Substitutions in a nanobody against fibronectin type-III domain containing protein 3a

The target is a domain of fibronectin type-III domain containing protein 3a, from amniotes. The nanobody's site on it is a patch of beta strand bordered by loops.

Target sequence: GSSGSSGVVEFTTCPDKPGIPVKPSVKGKIHSHSFKITWDPPKDNGGATINKYVVEMAEGSNGNKWEMIYSGATREHLCDRLNPGCFYRLRVYCISDGGQSAVSESLLVQTPAVSGPSSG

Starting nanobody, 123 residues: QVQLVETGGGLVQAGGSLRLSCAASGSISSINLMGWFRQAPGKEREFVATINARGGSTYYADSVKGRFTISRDNGKNMVYLQMHSLKPEDTAIYYCAASINFVIDTDSDYDYWGQGTQVTVSS

This is the structural model for those sequences.
Amino acid sequence: GSSGSSGVVEFTTCPDKPGIPVKPSVKGKIHSHSFKITWDPPKDNGGATINKYVVEMAEGSNGNKWEMIYSGATREHLCDRLNPGCFYRLRVYCISDGGQSAVSESLLVQTPAVSGPSSG
Amino acid sequence: QVQLVETGGGLVQAGGSLRLSCAASGSISSINLMGWFRQAPGKEREFVATINARGGSTYYADSVKGRFTISRDNGKNMVYLQMHSLKPEDTAIYYCAASINFVIDTDSDYDYWGQGTQVTVSS
């Protein structure tokens, strides 16, 4: 016969909602009608993989009418069909089996104006 | 390359006023934003104000709105920060910064930086 025993520590792991992502960053140049953003996963995923990210955008330097413009697993998005010379605010949150994170701090971008005719 | 030189810092009493200047030189035609950041001791550098080099539109951090005004003189490649109603919380090194892009309030998106000028607000 054999003998042996050991203490076993049982863990019940239930995922928590994920941490807040860092605010998005611009990738590349900002164009009059579009720009691309990227973001990192949250530092703490709450014990589960991140299923998707949601990006919200508001027009105006102090805009508060947030609109979802992206929902998906990749961590970049082309913001397009924008107006030139306008301010846009961007924020991101993420979703896992543990729930939904709070929204990130917002990124503020101003699209360039289109070129006017030269005088001279 | 672009060089930025700040002047106008100093000691001022709470409630007082001060005007900072930033002179830009070098390859400045590529600059789309010029602005000011500040760093208090023991704190991270924070956004203060920015001005669009083309259209002149401005944006301000909430903590300085109504008290600070950013402006420019394109003929002299100068940007100014007029500060009124100064508080001890405004004590910091103020940095002029310039960007070839259009991200307003994130310091890592500014390409060129001055050496900074000290502003000290006494109570």

Numbering runs sequentially along each chain and follows no antibody scheme. All structures and outcomes here are computed, and none is measured.

At the start, the nanobody's CDR3 lies along a target strand, where F102 and I104 pair their backbones with the target's Q110 and L108. Nearby, the nanobody's N101 reaches target G28 and I30, its V103 touches target V26, and its D105 and T106 meet target K23. From CDR2, N52 and S57 hydrogen-bond to target Q110, while Y59 rests against target S61 and L108. Each round alters the current lead, initially this design.

Q: In round 1, is the Y59L variant predicted to be a tighter or a looser binder than the current lead?

A: Much looser, so the lead stands. The nanobody's Y59 lays its ring against target S61 and L108, whereas the leucine variant cannot be placed on the target with confidence. Leucine is hydrophobic too, but shorter and branched, which suggests that hydrophobicity alone is not enough here.

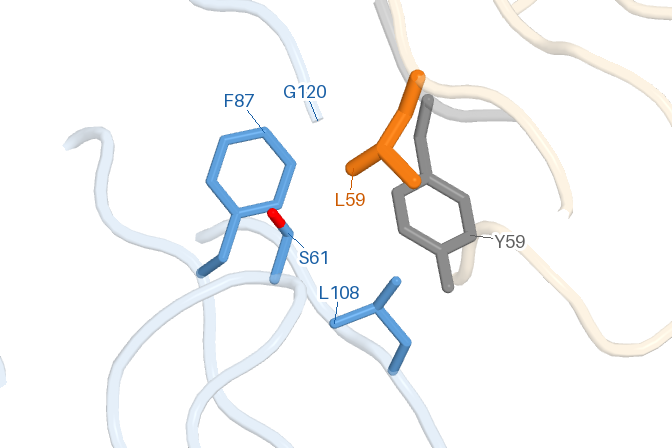
Y59L near target S61, F87 and L108, with the old side chain gray, the new one orange and target residues blue. Throughout, dashed lines are the polar contacts of just the one model drawn; the text goes by what most predictions agree on, which may be fewer bonds.

Q: Round 2 tries F102Y. Does it damage predicted binding?

A: It doesn't; predicted binding improves, and F102Y is carried forward. Like phenylalanine, the tyrosine sits against target I30 and P112 and keeps the backbone hydrogen bond with target Q110. A flat ring suits these nonpolar loop residues. The added hydroxyl finds no partner, so this residue's contacts leave the gain unexplained.

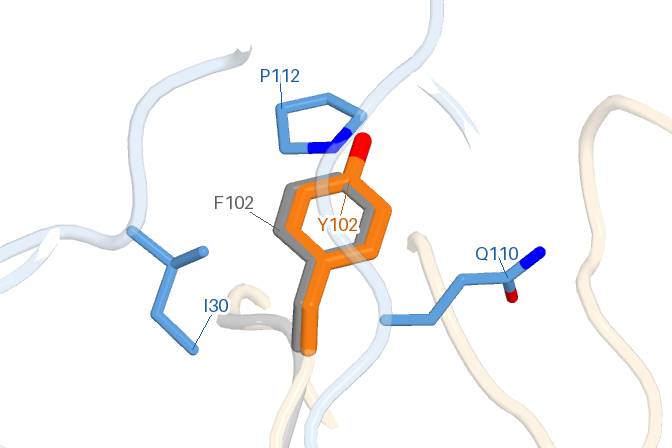
F102Y beside target I30, Q110 and P112.

Q: Could you tell me whether I104L, in round 3, loses or gains predicted affinity relative to the current lead?

A: It loses heavily and is dropped. The nanobody's I104 nestles among target F87, L108, V109 and Q110 while pairing its backbone with L108. Leucine yields no dependable model of the complex. The two side chains are isomers, so shape is the likely issue: isoleucine branches next to the backbone, which favors a strand conformation and puts its bulk in a different place.

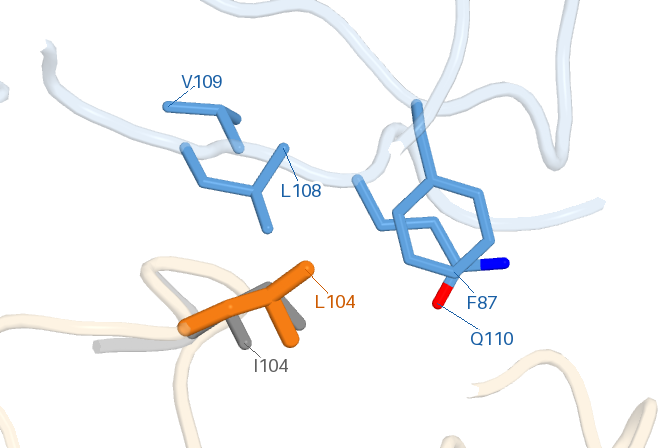
I104L among target F87, L108, V109 and Q110.

Q: Round 4 makes I100P. Is the modelled binding tighter or looser than the current lead's?

A: Far looser, and the lead is unchanged. Neither residue at this CDR3 position holds a lasting contact with the target, but the neighboring N101 loses its hydrogen bonds to the backbone of target G28 and I30. Proline restricts the main chain and may bend the loop enough to displace that neighbor.

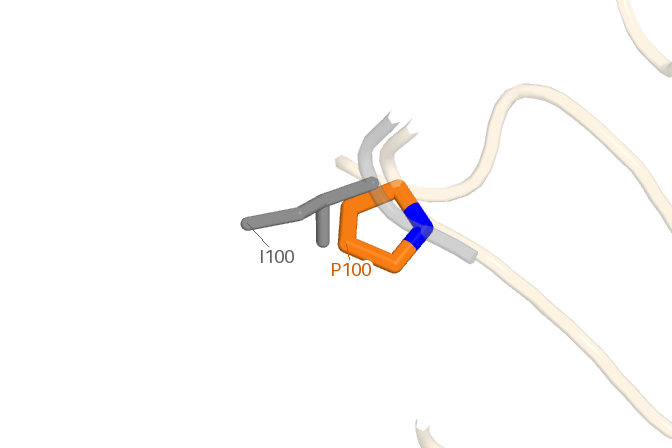
I100P, with no target residue close enough to be drawn.

Q: Does round 5's Y59F harm the computed binding?

A: It does; computed binding suffers greatly, and tyrosine stays. In the current lead, the nanobody's Y59 touches target S61, F87 and L108 and hydrogen-bonds to target R89. Phenylalanine keeps S61 and L108 but loses F87 and the bond to R89. Only the hydroxyl has been removed, so it probably both engages the arginine and helps seat the ring.

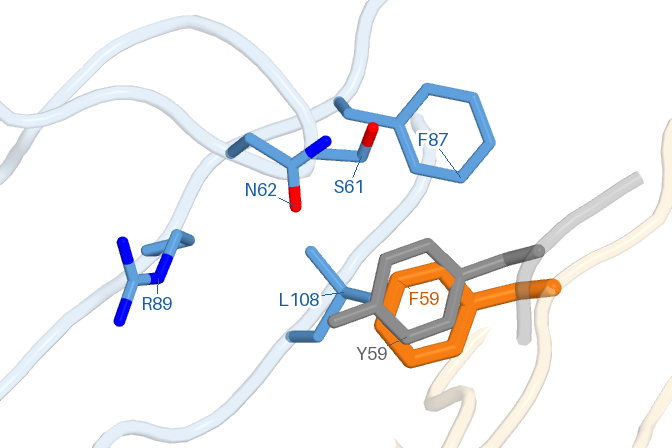
Y59F with target S61, N62, F87, R89 and L108.

Q: In round 6, is Y59N expected to lose or gain affinity against the current lead?

A: A large loss is expected, and the substitution is discarded. Tyrosine's contacts with target S61, F87, R89 and L108 give way to an uncertain binding mode. Asparagine can form hydrogen bonds, but it is probably too short to reach R89 and has no ring to cover the nonpolar residues.

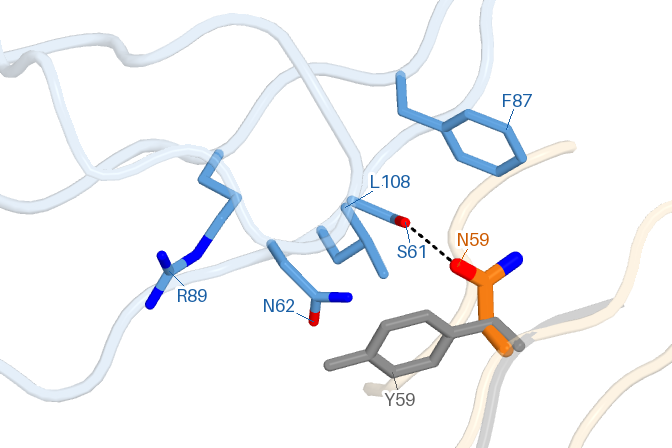
Y59N with target S61, N62, F87, R89 and L108.

Q: Compared with the current lead, is round 7's D105V variant predicted to bind more tightly or more loosely?

A: Much more loosely, so it is not kept. The nanobody's D105 forms a salt bridge with target K23 and a hydrogen bond to the backbone of target L108. Valine's side chain can make neither, and no reliable complex emerges. With target K23 and R89 both nearby, this spot plausibly calls for a negative charge.

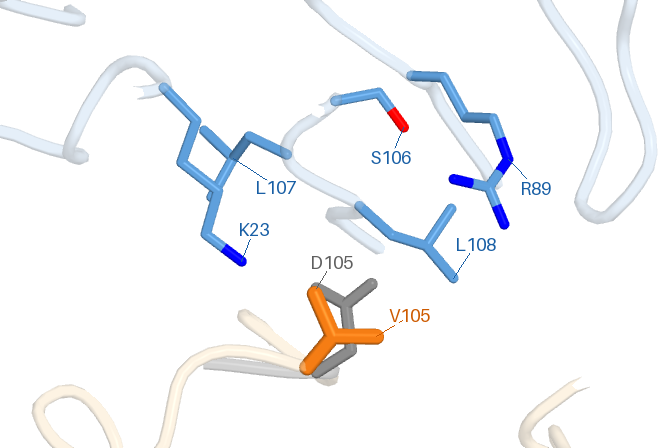
D105V laid onto the earlier design's pose, near target K23, R89, S106, L107 and L108.

Q: Round 8 brings S99A+D105E+D109A. Does the combination damage predicted binding?

A: It doesn't; predicted binding improves, and all three substitutions enter the current lead. The nanobody's positions 99 and 109, both in CDR3, have no persistent target contact before or after. At 105, the longer glutamate trades the salt bridge with target K23 for one with target R89, and leans against target L108 where aspartate bonded to its backbone. That keeps an acid beside a basic partner and may help, but since the substitutions come together, none can be given the credit.

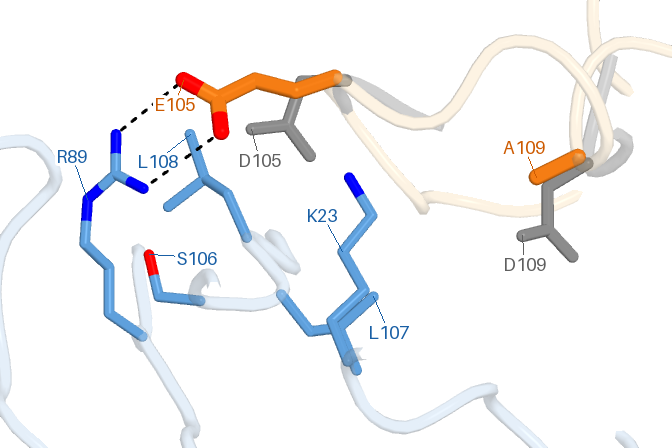
D105E and D109A, with target K23, R89, S106, L107 and L108.

Q: Could you say whether Y59Q+N101V+Y102K, in round 9, loses or gains modelled affinity?

A: It loses a great deal, and the lead stands. No trustworthy pose is found. The variant gives up the ring and hydroxyl of the nanobody's Y59, the amide with which its N101 bonds to the backbone of target G28, and the ring its Y102 sets against target I30 and P112. Valine offers no side-chain hydrogen bond, and lysine brings charge to a nonpolar spot. Any of these could hurt, and their shares cannot be separated.

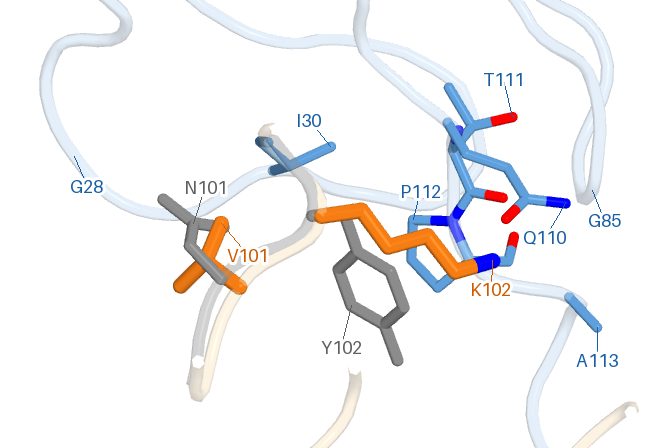
N101V and Y102K laid onto the earlier design's pose, near target G28, I30, Q110 and P112.

Q: Is round 10's I104T variant a tighter or a looser binder in the prediction?

A: Far looser, so isoleucine remains. The fit against target F87, L108 and V109 is replaced by a complex too uncertain to interpret. Threonine branches next to the backbone as isoleucine does, but is smaller and polar. Taken with I104L, this suggests the patch needs isoleucine's shape and its nonpolar bulk together.

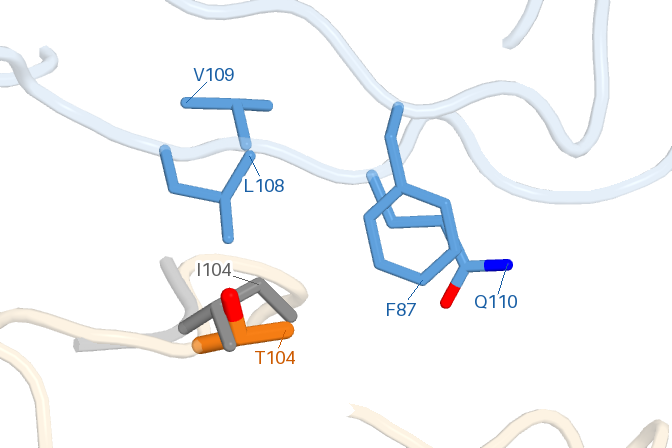
I104T laid onto the earlier design's pose, among target F87, L108, V109 and Q110.

Q: Round 11 tries Y59S. Is it expected to damage binding?

A: It is; expected binding falls steeply, and the variant is set aside. Its placement on the target is unresolved. Serine retains a hydroxyl but holds it close to the backbone, presumably well short of target R89, and leaves little to cover target F87 and L108.

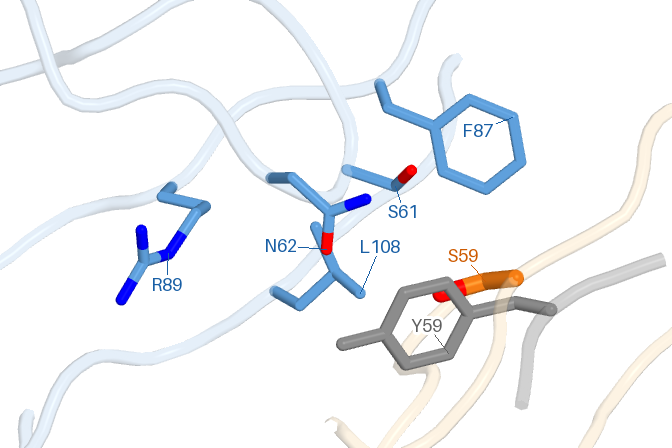
Y59S with target S61, N62, F87, R89 and L108.

Q: In round 12, does Y59W lose or gain predicted affinity relative to the current lead?

A: It loses by a wide margin and is not adopted. Tryptophan still touches target F87 and L108, but the contact with target S61 and the hydrogen bond to target R89 are gone. Both aromatic replacements keep a modelled pose yet fare badly, which suggests that the site needs a ring with a hydroxyl at its tip.

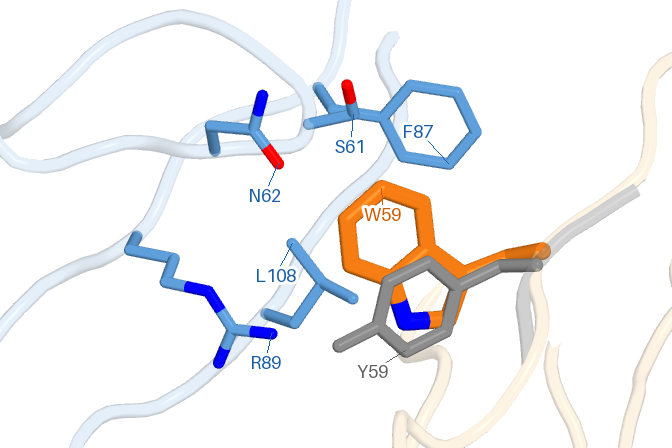
Y59W with target S61, N62, F87, R89 and L108.

Q: Round 13 makes Y102A. Is the computed binding tighter or looser than the current lead's?

A: Much looser, and Y102 is retained. The alanine variant has no well-defined pose. Its backbone could in principle still pair with target Q110, but a methyl group cannot span target I30 and P112. The ring shared by phenylalanine and tyrosine therefore seems to anchor this part of CDR3.

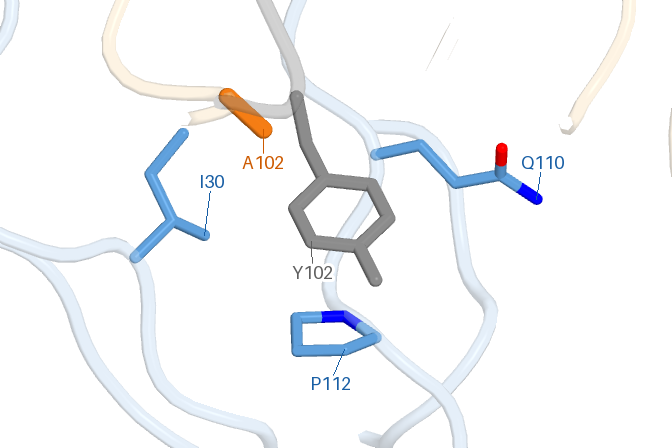
Y102A laid onto the earlier design's pose, beside target I30, Q110 and P112.

Q: Does A53V, in round 14, harm predicted binding?

A: It doesn't; predicted binding improves, and A53V joins the current lead. Neither alanine nor valine at this CDR2 position is in consistent contact with the target, so contacts do not explain the gain. Valine might steady the loop next to the nanobody's N52, though that is conjecture.

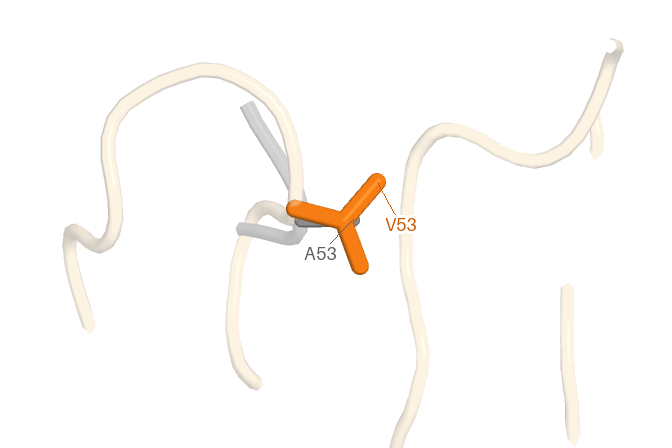
A53V, with no target residue close enough to be drawn.

Q: Could you tell me whether round 15's N52H loses or gains modelled affinity?

A: It loses substantially, and the lead is unchanged. The nanobody's N52 hydrogen-bonds to target Q110, while histidine keeps no regular contact with the target. Amides pair readily with each other, and the bulkier ring probably cannot put a donor or acceptor in the same place.

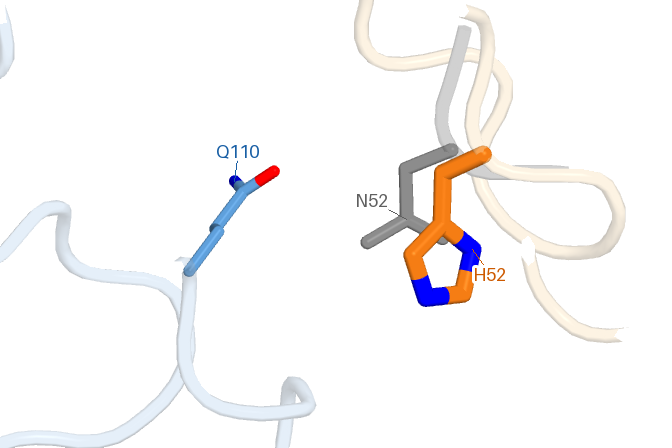
N52H beside target Q110.

Q: In round 16, is N52Y+I104V+T106Q predicted to bind more tightly or more loosely than the current lead?

A: Far more loosely, and all three are dropped. The complex cannot be modelled convincingly. Tyrosine replaces the small amide bonded to target Q110, valine trims the side chain lying against target F87, L108 and V109, and glutamine displaces the threonine that touches and hydrogen-bonds to target K23. Earlier rounds make the nanobody's positions 52 and 104 plausible causes, but no substitution here is tested alone.

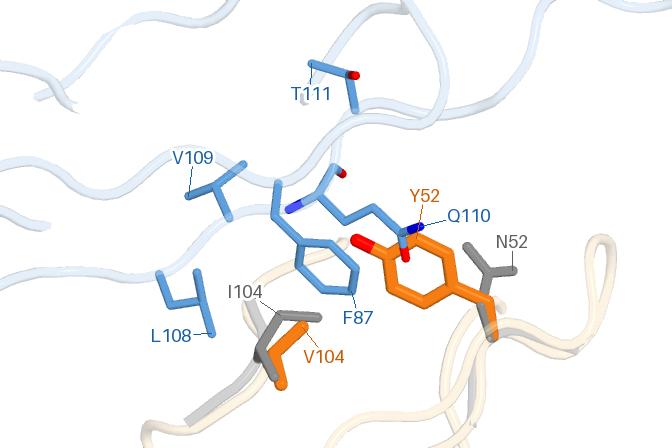
I104V and N52Y laid onto the earlier design's pose, near target F87, L108, V109 and Q110.

The best design overall is the round 14 variant, carrying A53V+S99A+F102Y+D105E+D109A. Its interface is modelled with confidence, and it is predicted to bind far better than the start.

Final nanobody: QVQLVETGGGLVQAGGSLRLSCAASGSISSINLMGWFRQAPGKEREFVATINVRGGSTYYADSVKGRFTISRDNGKNMVYLQMHSLKPEDTAIYYCAAAINYVIETDSAYDYWGQGTQVTVSS

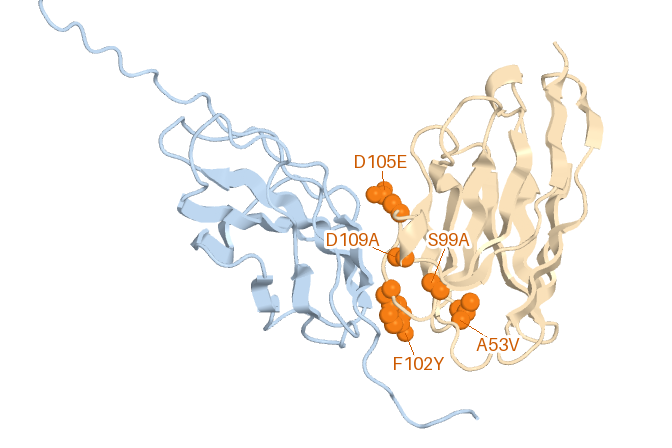
The whole final complex, with the target pale blue, the nanobody pale orange and the side chains that differ from the start as orange spheres.

For this target, the predictions favor a CDR3 that pairs its backbone with target L108 and Q110 and presents closely fitting side chains. On the nanobody, they favor an aromatic ring at 102, preferably tyrosine, against target I30 and P112; isoleucine at 104 against target F87, L108 and V109; and an acid at 105 within reach of target K23 or R89. In CDR2 they favor tyrosine at 59, supplying both a ring and a bond to target R89, and asparagine at 52 for target Q110, with valine next door at 53. The nanobody's S57, N101, V103 and T106 complete the interface, though none is varied alone.

The predictions argue against proline at nanobody position 100, stripping the ring from 102, a nonpolar residue at 105 and a bulky ring at 52. They also warn against seemingly mild swaps at 59 and 104, where even phenylalanine for tyrosine or leucine for isoleucine carries a large predicted cost.